Side-chain requirements of an antibody Fv directed at a YhgA-like transposase

The target was a YhgA-like transposase from Gammaproteobacteria, possibly a single domain of the protein. The site examined comprised an N-terminal helix, the loop following it, and neighbouring strands and loops.

Target sequence: MPDKDIIGKETIRRLAADIALYLLELPIDPDSPVILPTEHQRVEDRRADLVVQLREKGGEPFILHVEIQNNNDSTMAFRMLRYRTDILLAHPGLPLRQYLIYIGAEPLTVTSRIIW

Starting Fv: VH: QVQLVESGGGVVRPGRSLRLSCAASGFTFSSRSMNWVRQAPGKGLEWVAYIKFDGSIKYYRDSVKGRFTISRDDSKNTLYLQMNSLRTEDTAVYYCARKVVILDSSYGPLSGLDVWGLGTTVTVSS VL: DIVMTQSPLSLSVTPGEPASISCRSSQSLASLEGIIFLDWYLQKPGHSPQLLIYLVSKRFSGVPDRFSGSGSGTEYTLKISRVEAEDVGVYYCMQHLELTLTFGQGTKLEIK

Modelled complex:
Amino acid sequence: MPDKDIIGKETIRRLAADIALYLLELPIDPDSPVILPTEHQRVEDRRADLVVQLREKGGEPFILHVEIQNNNDSTMAFRMLRYRTDILLAHPGLPLRQYLIYIGAEPLTVTSRIIW
Amino acid sequence: QVQLVESGGGVVRPGRSLRLSCAASGFTFSSRSMNWVRQAPGKGLEWVAYIKFDGSIKYYRDSVKGRFTISRDDSKNTLYLQMNSLRTEDTAVYYCARKVVILDSSYGPLSGLDVWGLGTTVTVSS
Amino acid sequence: DIVMTQSPLSLSVTPGEPASISCRSSQSLASLEGIIFLDWYLQKPGHSPQLLIYLVSKRFSGVPDRFSGSGSGTEYTLKISRVEAEDVGVYYCMQHLELTLTFGQGTKLEIK
């Protein structure tokens, strides 16, 4: 595993807030992110896999699962469905919102989104 | 070629309705949040409405709340603005504008209005 | 709403000379991570607006390097190092920290 980005809990919370608010355009409370101890967070150059609990302003908690990918891997949609089952089993009673985001190379722009 | 083309503008009396359309081509419309921005004659740019890429969230400037409705039809690659109870102060050129999201090396989302339509003119006069 | 205030509202510049446009926000435009959500747009005469600078200082695709942006907190500046005839138009700053976008009043740039 490359060791180029050692990321602490507070950095992941802030990144999750910015991703939710500005990439996913969700009106979350920016202080609401909670790191789930049973979930692994990956942040690499041009890729991310985050599973965090959030809350919209005036709303109830939910789990956000976001995958950011730089290539069009045809298996990724099926793997997102497998992840959905695993996350729902680990955190019963919380709604789950999943996003799969593909980014372009130059400039690095969102080219497509898959939402569950 | 990425393109946005507005239509549906015209001259109407106060209290009437118009429906603006914005036809999108050259990109995946369903992946992009959209805005309407207007410009009164001789005046600056004024944001009107926003719709999220999945249509789940809409915002309006206060002066149009309750009168205007933004919507999208992803099967037709078209953005709409339904304008009811039009007032003389709604007279403007109306632009649709596409939100871009650029992801930099820090994984922070970066955005702006990268593509604008040609505009359609709405004139509300008695 | 976040109020955006530009100065000057009009600017007349000799070709080849520099120009500077200021924009002030009623509150910080920074996210928790420190990203500052301030763009600049140019509307050339008879045309739709076009994105010029995003996130304070980043030039959009195809924008000449004579355009530069800077600023932090509530104060932002667009500079043109050497004004050319094609730079004529109205310049707007815009905040998008909130999804309810707001523009400055605009600065009209003219050539002497």

All structures and outcomes were computed, and none rests on a binding measurement. Heavy- and light-chain residues carry the prefixes H: and L:, target residues carry none, and numbering is sequential along each chain. Each variant was made from and compared with the template, the best design up to that point.

H:S33→I/H:K52→Y seemed to diminish predicted affinity. It replaced a small hydroxyl side chain in CDR-H1 with a branched hydrocarbon, and a positive charge in CDR-H2 with an aromatic ring. Neither the starting Fv nor this variant could be placed reliably on the target, so contacts offered no explanation.

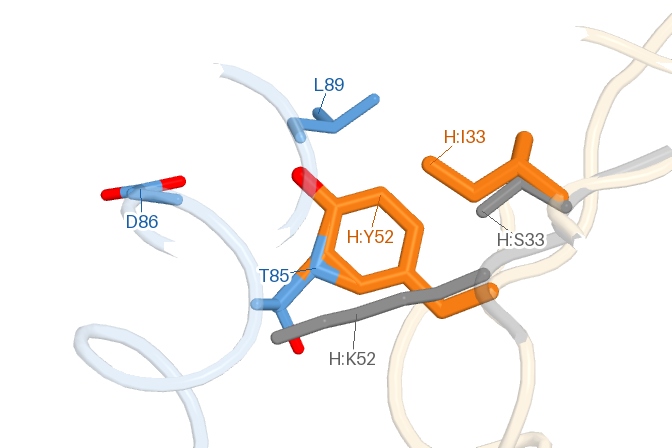
H:S33→I/H:K52→Y near T85, D86 and L89, with the template laid onto the variant's pose, old side chains gray, new ones orange and target residues blue. Dashes in these pictures mark polar contacts in a single prediction; the text follows the consensus of the predictions, so the two can differ.

Applied to the same template, H:D54→S/H:Y59→K was predicted to be detrimental to binding. Both substitutions made CDR-H2 more positive, one removing a carboxylate and the other adding an amine. The binding mode remained uncertain, and their effects could not be separated.

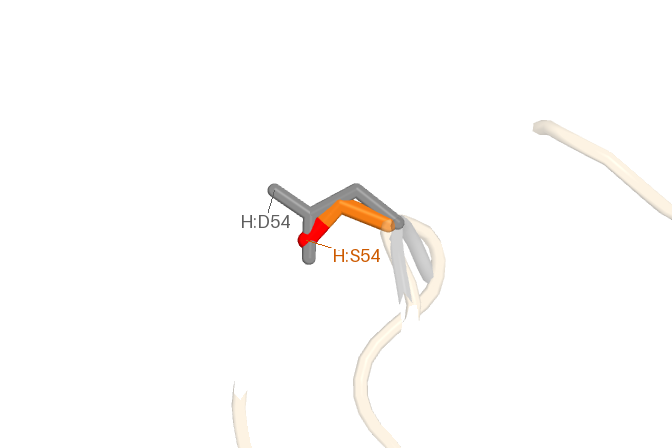
H:D54→S, with the template laid onto the variant's pose and no target residue near enough to draw.

Computation placed H:S31→D/L:S31→R below the template. Serines in CDR-H1 and CDR-L1 gave way to larger, charged residues, again without a dependable model of the complex to interpret.

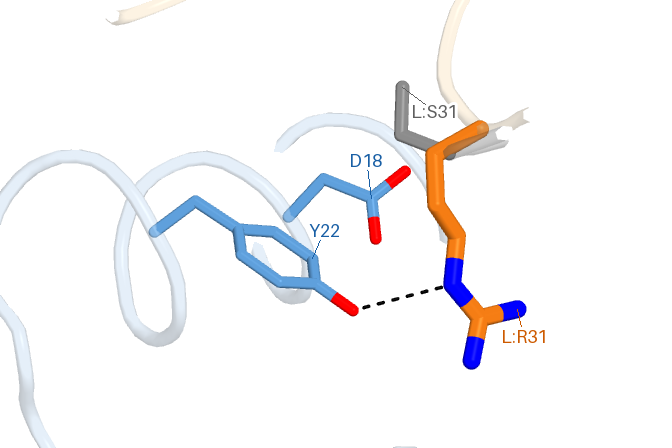
L:S31→R near D18 and Y22, with the template laid onto the variant's pose.

H:D54→K was read as a probable loss in predicted affinity. This charge reversal in CDR-H2 also left the binding mode unresolved, and the starting Fv remained the template.

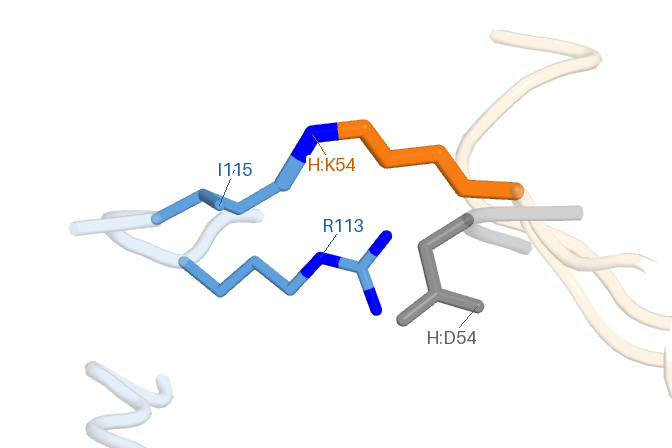
H:D54→K with R113 and I115.

For H:K52→R/L:L99→W, the prediction was better binding, and the pair was carried forward. A well-defined complex now emerged. In CDR-H2, H:R52 hydrogen-bonded to the backbone of L24 and E25 and to Y99, while resting against E25, L26 and Y99. In CDR-L3, L:W99 lay against L21, E25, L26 and P27. Arginine can bridge more widely spaced acceptors than lysine, and tryptophan offers a broader surface than leucine. Both plausibly suited the end of the helix, although neither could be credited alone.

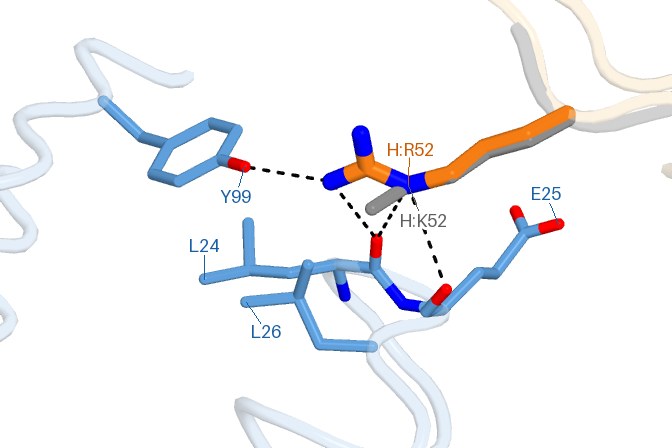
H:K52→R with L24, E25, L26 and Y99.

The H:Y107→L/L:F37→L variant was expected to bind more tightly than the template, and replaced it. In CDR-H3, H:Y107 had contacted L15, V43, E44, R46, R47, A48 and I68, hydrogen-bonding to the backbone of E44, R46 and R47. Leucine retained only the packing against R46, R47 and A48. In CDR-L1, L:L37 met Y22 as the phenylalanine had. Elsewhere, H:L103 gained contact with L108, and L:E33 formed a salt bridge with R14. The smaller side chains may have let the surrounding loops settle more favourably.

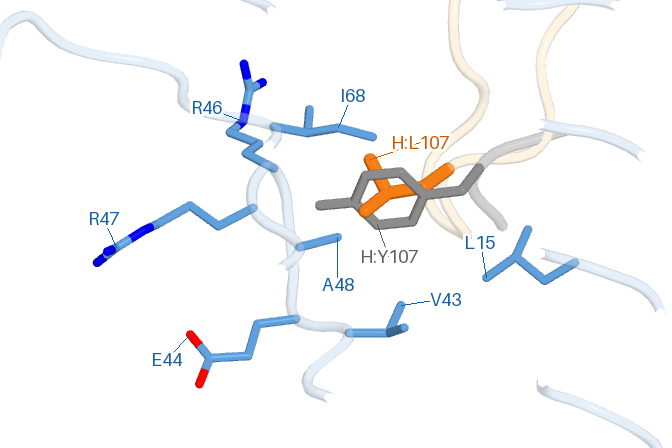
H:Y107→L with L15, V43, E44, R46, R47, A48 and I68.

H:V101→D/H:P109→W appeared to lower modelled affinity. In CDR-H3, H:V101 had packed against L23 and V110 and shared a main-chain hydrogen bond with V110; aspartate exchanged these for a salt bridge to R113. H:P109 had contacted D18, I19, Y22 and L23, whereas tryptophan reached only I19 and L23. Although L:S31 gained contact with Y22, H:L103 lost I68 and L108, including its main-chain bond to the latter. The new charge pair apparently could not offset the loss of hydrophobic fit and backbone pairing.

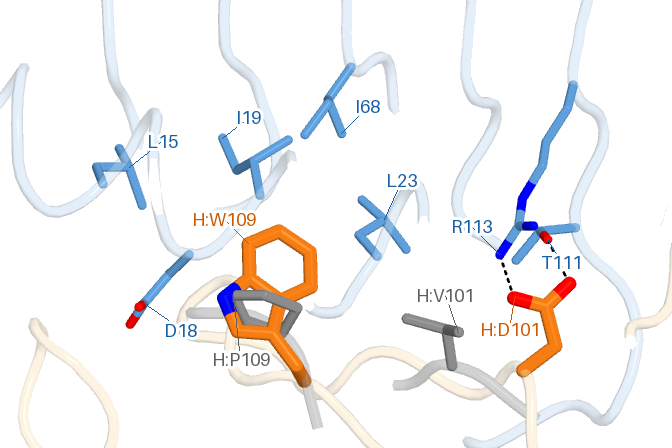
H:V101→D/H:P109→W with L15, D18, I19, L23, I68, T111 and R113.

Introduced alone, H:K99→Y was predicted to be severely detrimental to binding. The lysine, at the base of CDR-H3, had lain against E25 and formed a salt bridge with it. With tyrosine, no reliable complex was obtained. A neutral ring could not supply that charge pairing, and its bulk may have added to the penalty.

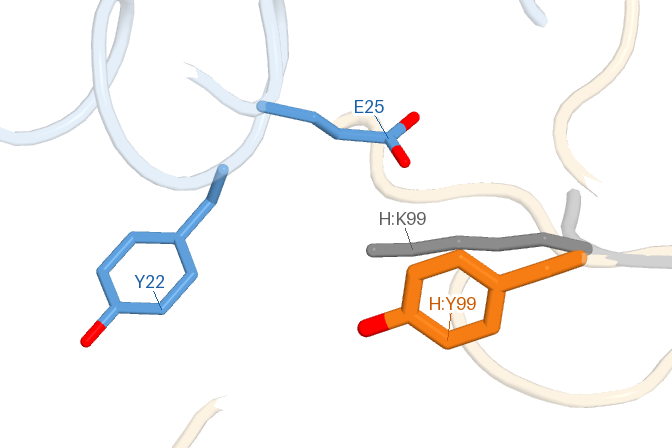
H:K99→Y near Y22 and E25, with the variant laid onto the template's pose.

Modelling placed H:D54→A/L:W99→Y far below the template. H:D54 had touched I115, and L:W99 had covered L21 and the stretch from E25 to P27. With both side chains reduced in size, the binding mode became uncertain. Tyrosine may have been too small to replace the indole, but shortening H:D54 could also have contributed.

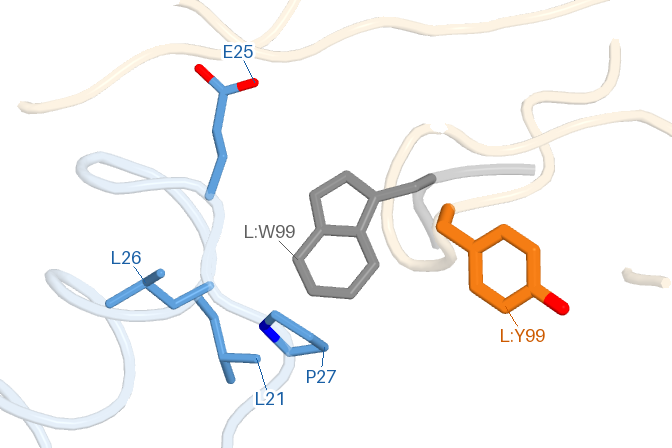
L:W99→Y near L21, E25, L26 and P27, with the variant laid onto the template's pose.

H:G108→T was judged a probable gain in computed affinity and was retained. This CDR-H3 glycine had only grazed L15, and threonine made similarly marginal contact with L15 and D18. L:S31 gained packing against Y22, while H:L103 lost its contact with L23. These small shifts did not clearly explain the gain; a β-branched residue may have restrained a loop that glycine left flexible.

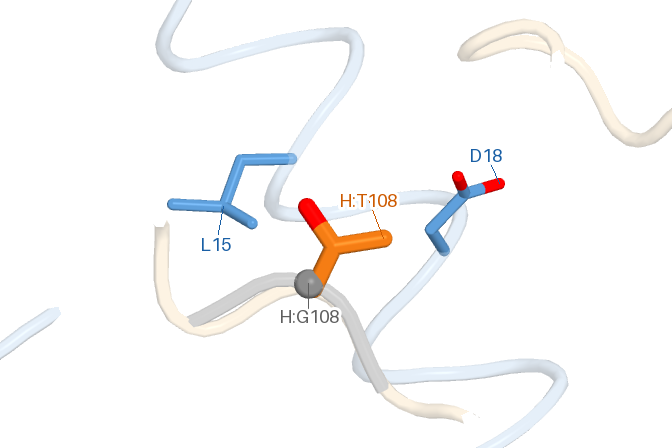
H:G108→T with L15 and D18.

For H:T28→N/H:S33→N, the prediction was much weaker binding. Within CDR-H1, H:T28 had scarcely reached T111, whereas H:S33 had hydrogen-bonded to E25. The variant could not be positioned with confidence. Asparagine is polar but longer than serine, and a poor fit beside E25 seemed the likelier cause, although neither substitution was tested separately.

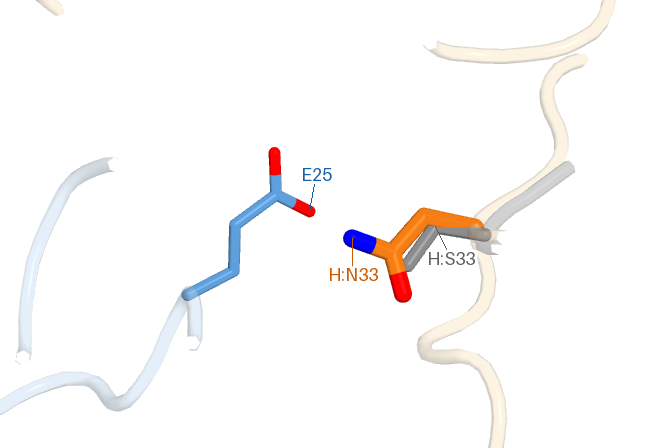
H:S33→N with E25.

The H:I102→F variant was expected to bind less tightly than the template. In CDR-H3, isoleucine had lightly brushed P107, L108 and T109, while phenylalanine packed against P107 alone. H:L103 regained L23, but H:S31 lost a hydrogen bond to the backbone of R113. The rigid ring perhaps followed this target loop less well than the compact, branched side chain.

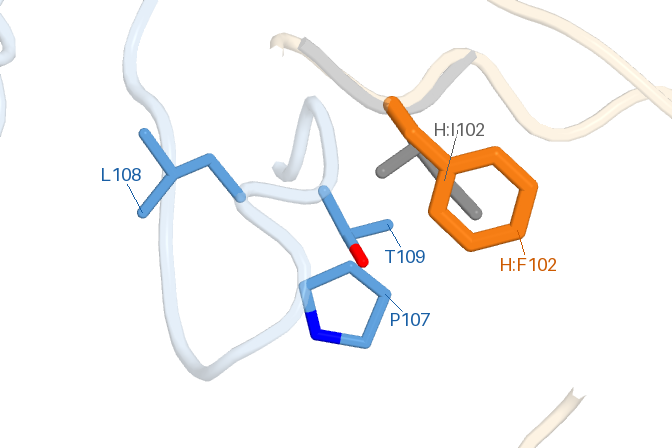
H:I102→F with P107, L108 and T109.

H:G112→R seemed to enhance predicted affinity and entered the template. Neither residue at this CDR-H3 position made persistent contact with the target. Elsewhere, H:R32 gained a hydrogen bond to the backbone of V110 and H:L103 recovered L23, while H:S31 lost its bond to the backbone of R113. The benefit was presumably indirect, perhaps arising through loop conformation.

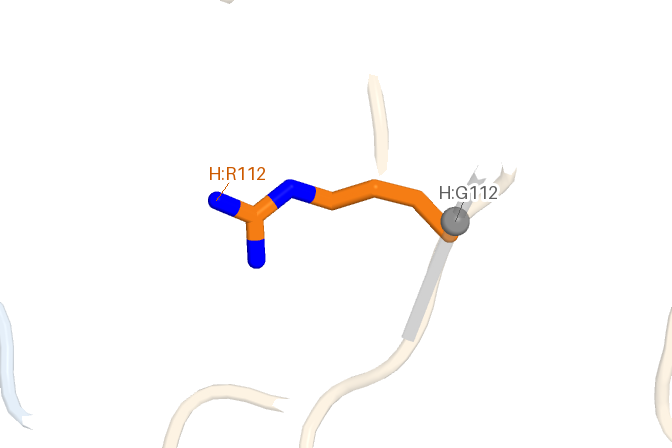
H:G112→R, with no target residue near enough to draw.

Applied to this template, the reversion H:L107→Y was predicted to be detrimental to binding. Leucine had packed against R46, R47 and A48; tyrosine contacted V43, R46 and I68 and restored hydrogen bonds to the backbone of E44, R46 and R47. H:R32 exchanged its bond to V110 for a salt bridge with E106, and H:I102 reached G104. However, H:F53 lost L24, and the H:S31 backbone lost its bond to R113. This single substitution isolated the preference for leucine, and suggested that accommodating tyrosine disturbed the fit elsewhere.

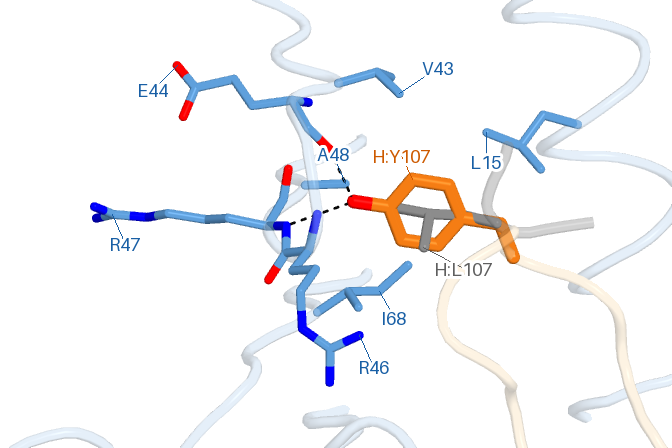
H:L107→Y with L15, V43, E44, R46, R47, A48 and I68.

The best design overall therefore carried H:K52→R/H:Y107→L/H:G108→T/H:G112→R and L:F37→L/L:L99→W. It ranked far above the starting Fv, with a confidently predicted interface.

Final Fv: VH: QVQLVESGGGVVRPGRSLRLSCAASGFTFSSRSMNWVRQAPGKGLEWVAYIRFDGSIKYYRDSVKGRFTISRDDSKNTLYLQMNSLRTEDTAVYYCARKVVILDSSLTPLSRLDVWGLGTTVTVSS VL: DIVMTQSPLSLSVTPGEPASISCRSSQSLASLEGIILLDWYLQKPGHSPQLLIYLVSKRFSGVPDRFSGSGSGTEYTLKISRVEAEDVGVYYCMQHLEWTLTFGQGTKLEIK

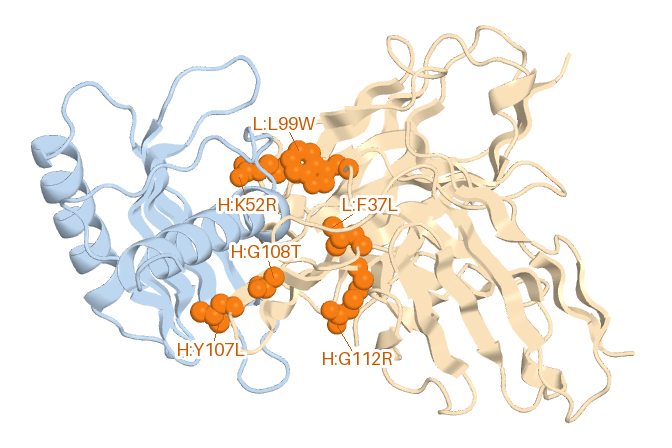
The whole final complex, with the target pale blue, the binder pale orange and side chains differing from the start as orange spheres.

Taken together, the predictions favoured a binder that surrounded E25 with positive charge and hydrogen-bond donors: lysine at H:99, a small hydroxyl at H:33, tyrosine at H:50, and arginine at H:52 to reach the backbone. Broad aromatic side chains flanked this centre, with L:W99 against L21 and P27, and H:F53 against L24, Y99 and I115. Along the helix, H:P109 and L:L37 met Y22, while the acidic L:E33 paired with R14. Several of these roles rested on modelled contacts or paired substitutions alone.

In CDR-H3, the predictions favoured compact aliphatic residues at H:101, H:102, H:103 and H:107, with main-chain pairing to L108 and V110 preserved. Threonine at H:108 and arginine at H:112 were preferred to glycine despite little direct contact. The changes to avoid were those that disturbed the partners of E25 or put aromatic bulk into CDR-H3, even where the larger residue offered additional hydrogen bonds.